User: The target is the bacterial UPF0213 protein in the ldhD 5' region.

Target sequence: MEAPSENGFYFYVLWCADQTLYTGYTVNLKQRVARHNSGQGAKYTRVPKRRPVQLLYYESFENQHDAMSAEYFFKKQSRKEKLKYLKNNGVIVTTFSH

Starting nanobody, numbered sequentially along its chain: QVQLVESGGGLVQAGGSLRLSCAASGYKESISAMGWFRQAPGKEREGVAAMISSDSSKLYADSVKGRFTISRDKGKNTVYLQMDSLKPEDTATYYCAAKTYKRGGGGTIQWGQGTQVTVSS

Predicted starting complex, target first:
């Protein structure tokens, strides 16, 4: 999924190279994804096996508070529930065996 | 659309209890989660507790674990927050929130009007 270049209030979900999910909030999603991929993002994505990341999903909001609240709701879910939420929004990930 | 109505706030002495309720009405799509946020004067609104609709799992902020319990009634999208062992630091406006699945290009969270909880020392 291509990240919007305009500033806004974004809750977002990344697909990491180790097939894990990362959830975040940002005002500039394109820049934030680039920072994750450069290893200058969150502690979680600084681990090399988790990069490159792909933008899997995002939602835009009218303000920071709503975006961060959506992040709170989503990131506290189990992996199974996160994947179900994404599927209900038309996003399906394919896992590969090692 | 979802409309949320909170009730149960008030003034209570430290060590006391309150029970907040939030009734959802008018919603048509799946609510993915319901929960409680709070905002004290001069502070950012913070998540307190949430219940995930699909598996009924419960989430709590560290500051309230063991003191607050979220629950829901069957068949009536109503969530409750039982607040025990209240502290002055719990004083805030408490907001019910419902996260719904994304519609169109934007995300949605519905908020209640808020109910005041004041804990006196």
């Amino acid at each position: 999924m291509e990240a919007p270049s305009e500033n806004g209030f974004y809750f977002y979900v990344l697909w990491c190279a180790d097939q894990t999910l990362y959830t975040g909030y940002t005002v500039n999603l394109k820049q934030r994804v680039a920072r994750h991929n450069s290893g200058q993002g969150a502690k979680y994505t600084r681990v090399p096996k988790r990069r490159p990341v792909q933008l899997l999903y995002y939602e835009s909001f009218e303000n920071q508070h709503d975006a961060m609240s959506a992040e709170y709701f989503f990131k506290k879910q189990s992996r199974k529930e996160k994947l179900k939420y994404l599927k209900n929004n038309g996003v399906i990930v394919t896992t590969f065996s090692h | 659309q979802v409309q949320l109505v909170e009730s149960g706030g008030g003034l209570v002495q430290a060590g006391g209890s309150l029970r907040l309720s939030c009734a959802a009405s008018g919603y048509k799509e799946s609510i993915s989660a319901m929960g409680w946020f709070r905002q004290a004067p001069g502070k950012e609104r913070e998540g307190v507790a949430a219940m995930i609709s699909s598996d009924s799992s419960k989430l709590y902020a560290d500051s309230v674990k063991g003191r607050f319990t979220i629950s829901r009634d069957k068949g009536k999208n109503t969530v409750y927050l039982q607040m025990d062992s209240l502290k002055p630091e719990d004083t805030a406006t408490y907001y019910c929130a419902a996260k719904t699945y994304k519609r169109g290009g934007g995300g949605t969270i519905q908020w209640g009007q808020g109910t005041q909880v004041t804990v006196s020392s």

All structures and mutation effects here come from computational prediction, not measurement. What does Lys99Tyr in the nanobody do?

Reply: It is predicted to be deleterious. Lys99, in CDR3, forms a salt bridge with the target's Glu59, hydrogen-bonds to Tyr85 and rests against Ala70 and Phe73. The mutant has no reliable docking position, plausibly because tyrosine cannot pair its charge with the glutamate.

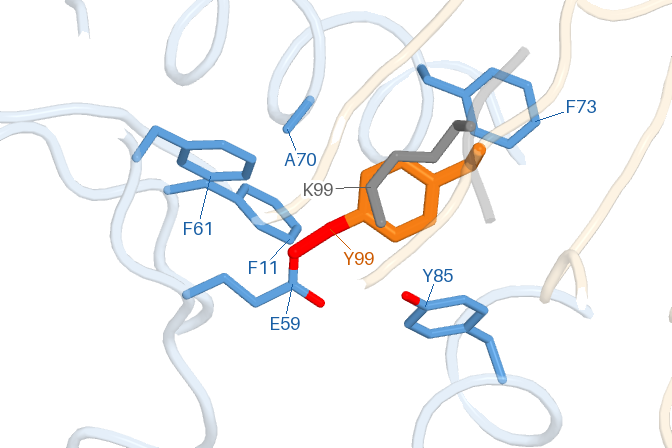
Lys99Tyr, with the old side chain gray, the new one orange and target residues, including Glu59, Phe73 and Tyr85, blue. Here and below, any dashes link polar atoms that lie close in one sampled model; only those that persist from model to model count as bonds in the text.

User: What about Lys99Phe?

Reply: This too is less likely to bind than the starting design, by the model, and its placement is uncertain. Phenylalanine could suit the target's nonpolar Ala70 and Phe73, but offers neither the salt bridge nor the hydrogen bond.

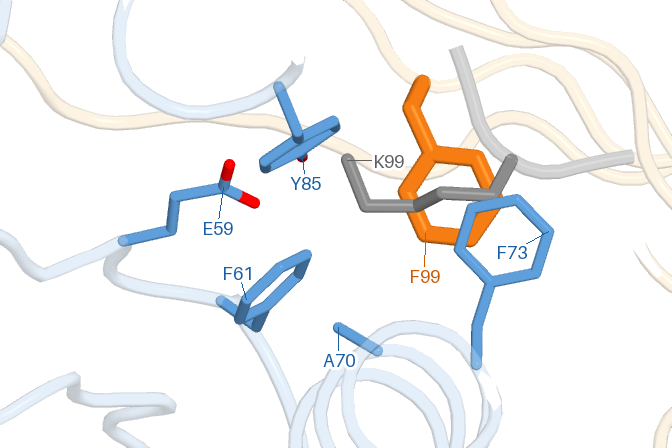
Lys99Phe near the target's Glu59, Ala70, Phe73 and Tyr85.

User: And Ala33Trp + Ile109Thr?

Reply: The pair underperforms in silico, with no dependable pose. In the parent, CDR1's Ala33 lies against the target's Phe73, and CDR3's Ile109 against Asp66, Ser69 and Ala70. Tryptophan may be too big, or threonine too small and polar.

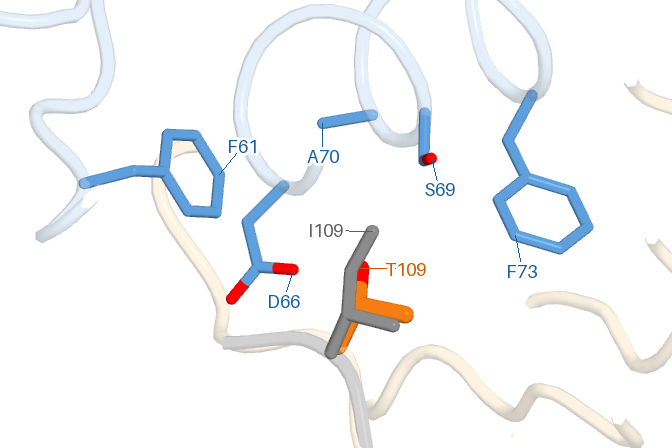
Ile109Thr overlaid on the parent's pose, near the target's Asp66, Ser69 and Ala70.

User: How does Tyr101Gly + Gly107Tyr fare in CDR3?

Reply: It is expected to be a weaker binder. Tyr101 leans on the target's Tyr85 and Asn88, hydrogen-bonding to the latter, while Gly107 bonds backbone to backbone with Ser60. The mutant cannot be placed confidently; removing the first ring or crowding that backbone pairing could be responsible.

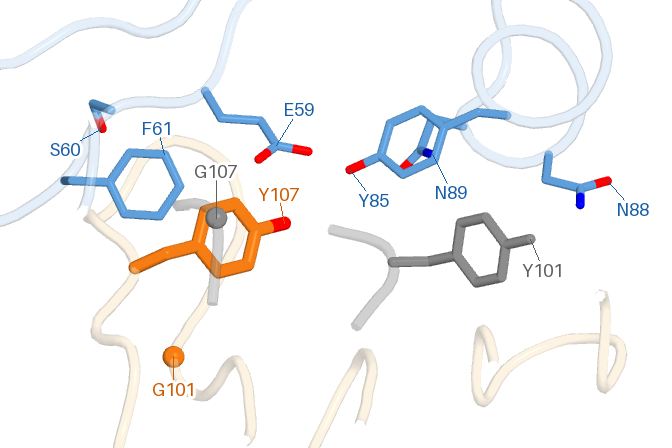
Tyr101Gly + Gly107Tyr beside the target's Ser60, Tyr85 and Asn88.

User: What happens with Ser54Thr + Asp55Leu in CDR2?

Reply: The nanobody is predicted to bind more weakly. Ser54 hydrogen-bonds to the target's Glu81, and Asp55 sits against that same negative side chain. Leucine removes the like charge but offers no hydrogen bond, and threonine adds a branch. With no trustworthy pose, the cause stays open.

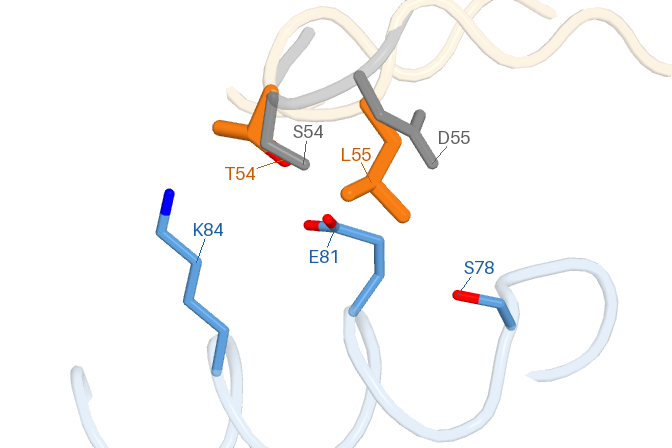
Ser54Thr + Asp55Leu overlaid on the parent's pose, near the target's Ser78, Glu81 and Lys84.

User: And Gly35Phe + Ile52His?

Reply: By the model, this variant is less likely to bind. Gly35 in CDR1 only grazes the target's Phe73, and Ile52 in CDR2 contacts Gln77. No clear docking emerges, perhaps because one of the new rings lacks room.

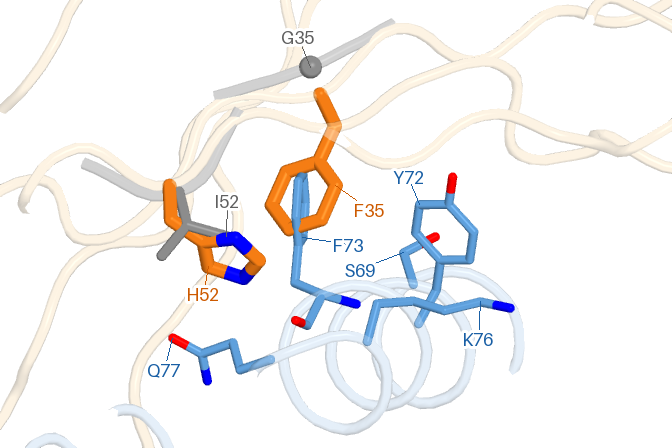
Gly35Phe + Ile52His overlaid on the parent's pose, near the target's Phe73 and Gln77.

User: What does Gly106Lys do?

Reply: It is predicted to be beneficial and becomes the parent. Gly106 in CDR3 just brushes the target's Ser60; lysine brushes Glu62 as well, and the binder's Lys99 gains contact with Phe61. A positive charge near Glu62 may help, although no salt bridge appears.

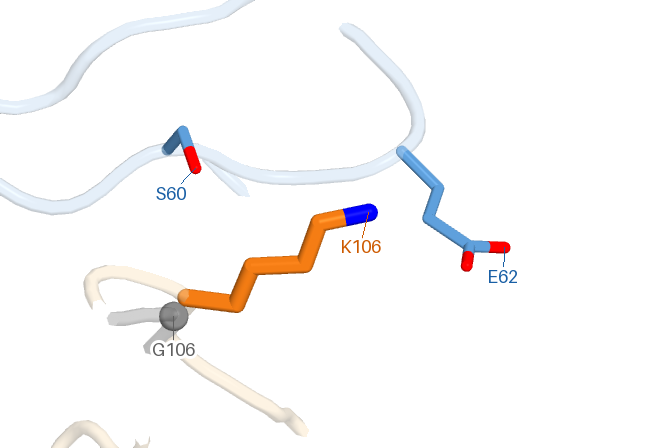
Gly106Lys next to the target's Ser60 and Glu62.

User: What about Lys99Tyr on this parent?

Reply: It is predicted to bind far more weakly and has no settled pose. Lys99 here combines its bonds to the target's Glu59 and Tyr85 with packing on Phe61, Ala70 and Phe73. A slender chain with a charged tip seems to serve this mixed site better than either aromatic ring.

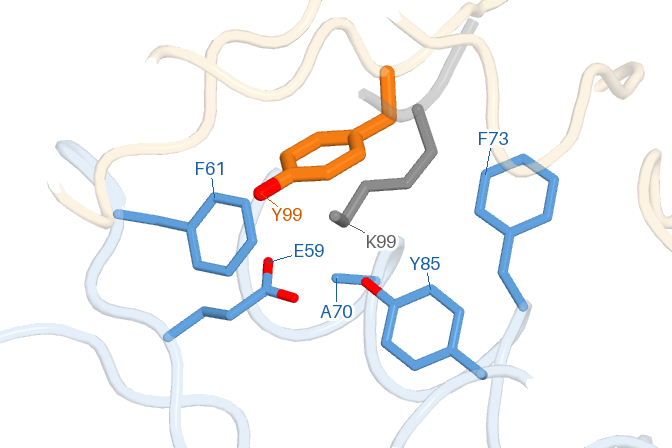
Lys99Tyr overlaid on the parent's pose, among the target's Glu59, Phe61, Phe73 and Tyr85.

User: And Ser32Trp in CDR1?

Reply: The mutation is predicted to be neutral, so the parent stays. Serine touches the target's Tyr85, whereas tryptophan also reaches Phe73, Phe74 and Gln77, and the binder's Ala97 gains contact with Phe73. However, CDR3's Gly105 loses its backbone bonds to the target's Ser60, and Lys99 leaves Phe61. Gains and losses may cancel.

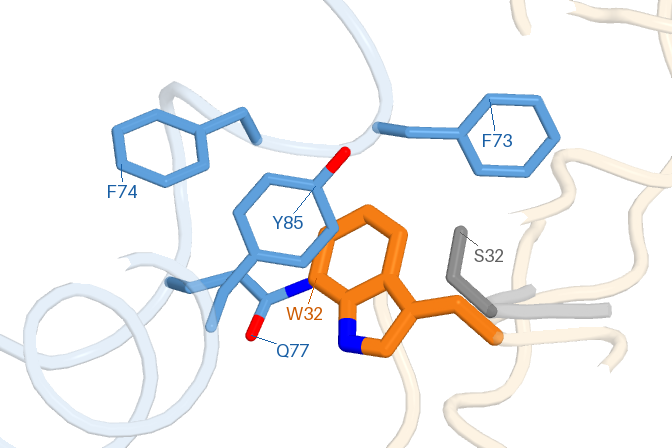
Ser32Trp with the target's Phe73, Phe74, Gln77 and Tyr85.

User: How about Gly35Glu + Lys102Arg?

Reply: This is expected to be a much weaker binder, with no reliable placement. CDR3's Lys102 lies along the target's Tyr57 and Glu59 and hydrogen-bonds to the Tyr58 backbone. Arginine keeps the charge but changes the shape, while glutamate at 35 brings a charge toward the target's nonpolar Phe73. Either could interfere.

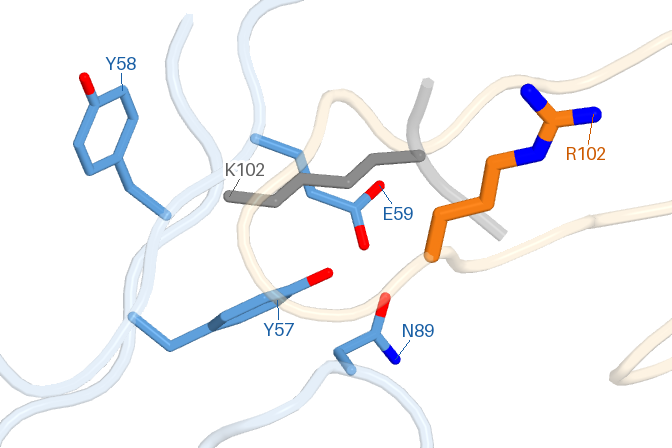
Lys102Arg overlaid on the parent's pose, near the target's Tyr57, Tyr58 and Glu59.

User: What comes of Ala33Val + Gly105Gln?

Reply: It underperforms badly in silico, and the docking is unresolved. Valine enlarges the side chain facing the target's Phe73. Glutamine replaces a glycine whose backbone bonds to Ser60, possibly restricting the loop's shape. Their effects cannot be separated.

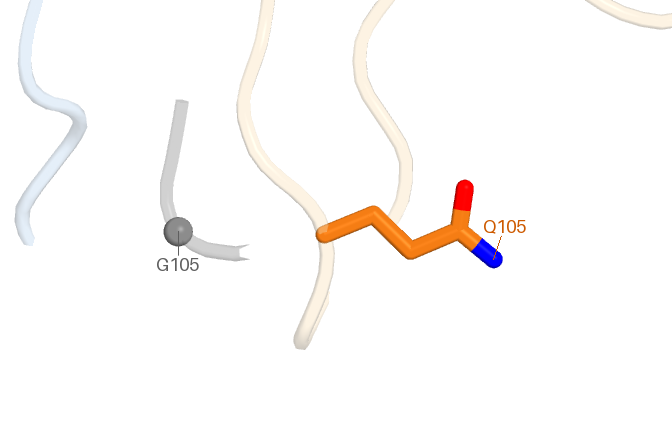
Gly105Gln overlaid on the parent's pose, with no target residue close enough to draw.

User: And Leu59Ser in CDR2?

Reply: This variant is predicted to bind more tightly and is carried forward. Serine, like leucine, contacts the target's Lys76. The binder's Ala97 and Ile109 gain contact with Phe73, while Lys99 loses Phe61. A small polar residue may let the nanobody settle better, but the contacts give no firm explanation.

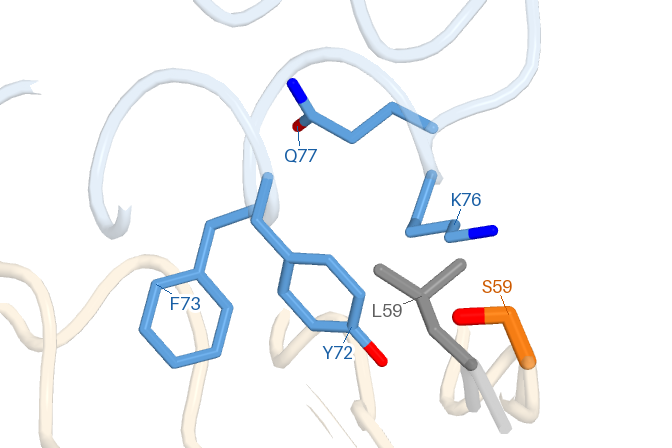
Leu59Ser near the target's Tyr72, Phe73, Lys76 and Gln77.

User: What does Ile109Thr do alone?

Reply: It makes the nanobody far less likely to bind, by the model. Ile109 now packs against the target's Asp66, Ser69 and Phe73, and the threonine variant finds no convincing pose. This suggests that the position needs isoleucine's nonpolar bulk despite its polar neighbors.

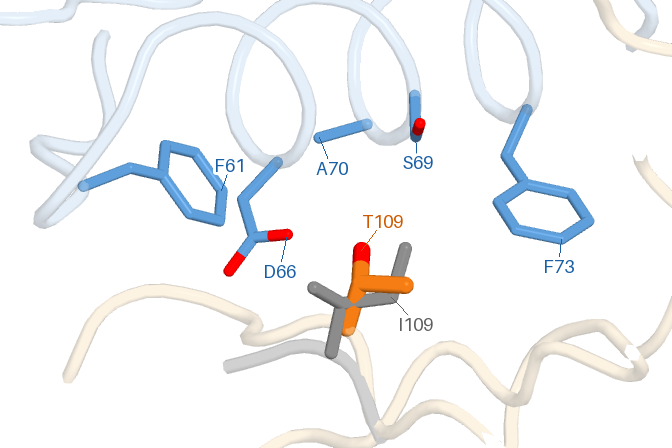
Ile109Thr overlaid on the parent's pose, near the target's Asp66, Ser69 and Phe73.

User: And Lys102Leu?

Reply: The prediction is a weaker binder. Leucine gives up lysine's contacts with the target's Tyr57 and Glu59 and its bond to the Tyr58 backbone, keeping only a faint touch on Asn89. Lysine's reach and hydrogen-bonding tip probably both matter.

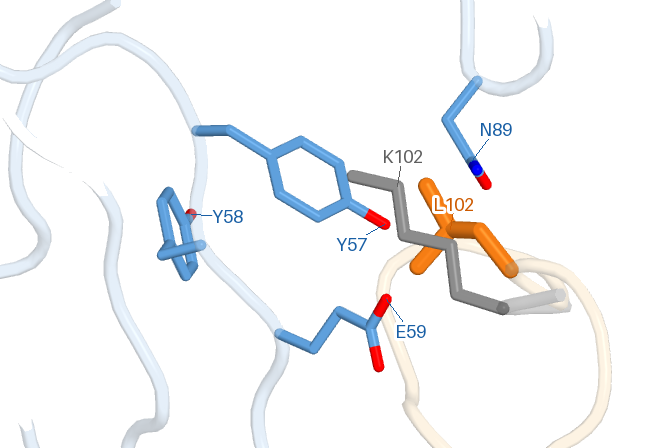
Lys102Leu with the target's Tyr57, Tyr58, Glu59 and Asn89.

User: How does Met34Leu + Tyr101Leu compare?

Reply: It underperforms the parent in silico. CDR1's residue 34 only skims the target's Phe73 either way. Leu101 keeps no stable contact, losing tyrosine's hold on Tyr85 and Asn88, and the binder's Lys102 loses its bond to Tyr58. That points toward position 101, though neither mutation is tested alone.

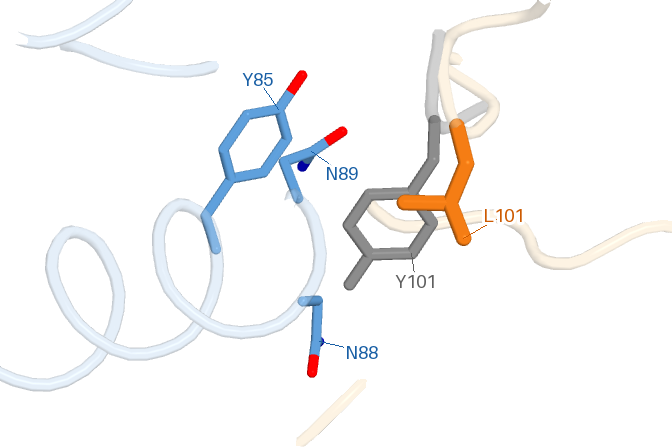
Tyr101Leu beside the target's Tyr85, Asn88 and Asn89.

User: What about Lys102Leu + Lys106Glu?

Reply: Together they are predicted to be strongly deleterious. Leu102 again retains only a light touch on the target's Asn89, and residue 106 grazes Ser60 before and after. The drop exceeds that of Lys102Leu alone, implicating Glu106, perhaps through repulsion from the target's nearby Glu59 and Glu62.

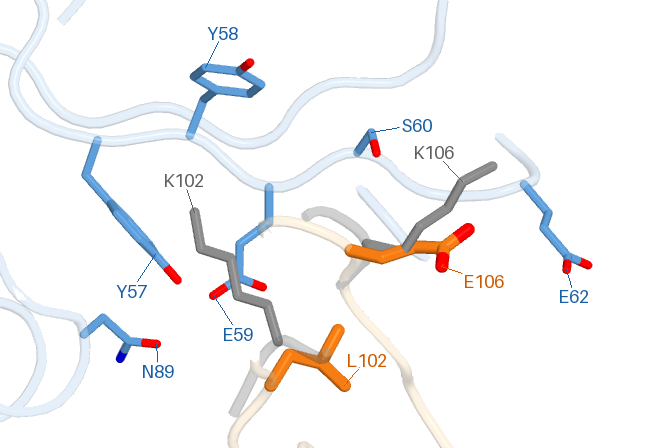
Lys102Leu + Lys106Glu near the target's Tyr57, Glu59, Ser60 and Glu62.

User: And Ile52Val + Gly105Leu?

Reply: Much weaker binding is predicted. Valine preserves the contact with the target's Gln77, and Leu105 packs against Tyr58 while still bonding to Ser60 through its backbone. Yet the binder's Tyr101 and Lys102 lose their hydrogen bonds to Asn88 and Tyr58, respectively. Leucine may displace CDR3, though valine could contribute.

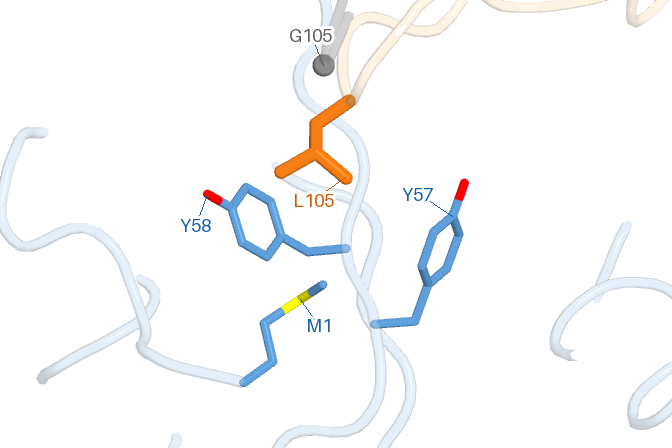
Gly105Leu near the target's Met1, Tyr57 and Tyr58.

User: What does Ser32Trp + Asp55Ser do?

Reply: The pair outperforms the parent in silico and is kept. Trp32 again extends serine's contact with the target's Tyr85 to Phe73, Phe74 and Gln77. Ser55 replaces a like-charge encounter with the target's Glu81 by a hydrogen bond, and the binder's Ser57 now touches Glu81 too. Ser32Trp was neutral on an earlier parent, but Asp55Ser is never tested alone, so the credit stays with the pair.

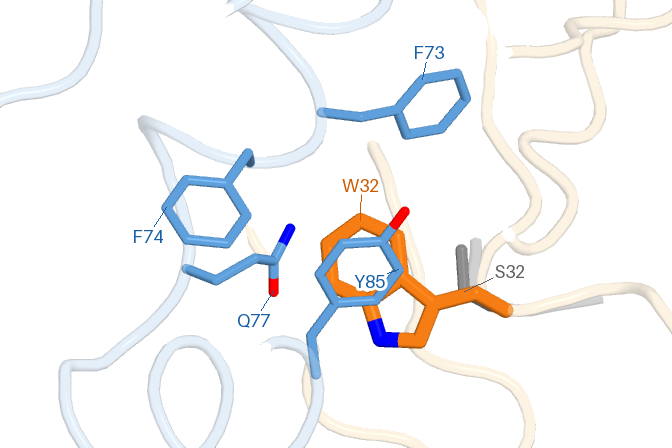
Ser32Trp against the target's Phe73, Phe74, Gln77 and Tyr85.

User: Which design is best overall, and what does this target want?

Reply: The best carries Ser32Trp + Asp55Ser + Leu59Ser + Gly106Lys. It is predicted to bind far more tightly than the start, with moderate confidence in its interface.

Final sequence: QVQLVESGGGLVQAGGSLRLSCAASGYKESIWAMGWFRQAPGKEREGVAAMISSSSSKSYADSVKGRFTISRDKGKNTVYLQMDSLKPEDTATYYCAAKTYKRGGKGTIQWGQGTQVTVSS

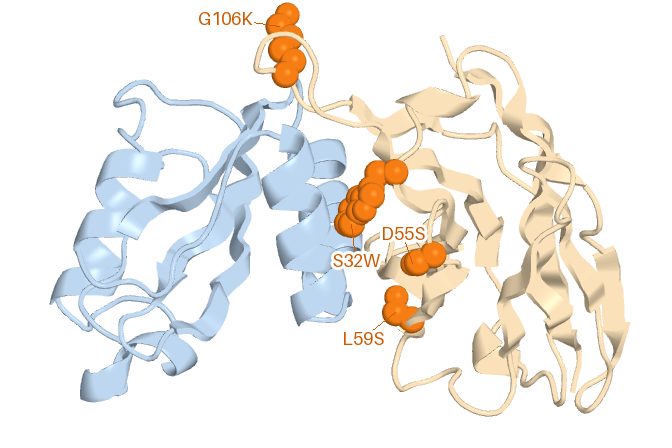
The final complex, with the target pale blue, the binder pale orange and side chains that differ from the start as orange spheres.

The predictions favor nonpolar cover for the target's helical Phe73, supplied by the binder's Trp32, Ala33, Phe37, Ala50, Ala97 and Ile109. Along the target's strand from Tyr57 to Phe61 and its neighbor Glu62, they favor lysines at binder positions 99, 102 and 106, with Gly105 and Gly107 making backbone bonds to Ser60. The binder's Tyr101 offers a ring to the target's Tyr85 and a hydrogen bond to Asn88. Small polar serines at 55 and 59 suit the target's Glu81, Lys76 and Gln77.

The predictions disfavor aromatic rings at binder position 99, leucine at 102, threonine at 109 and a negative charge at 106. On the less certain evidence of paired mutations, they also argue against replacing Tyr101, keeping an acid at 55, or enlarging residues 33, 35, 105 and 107.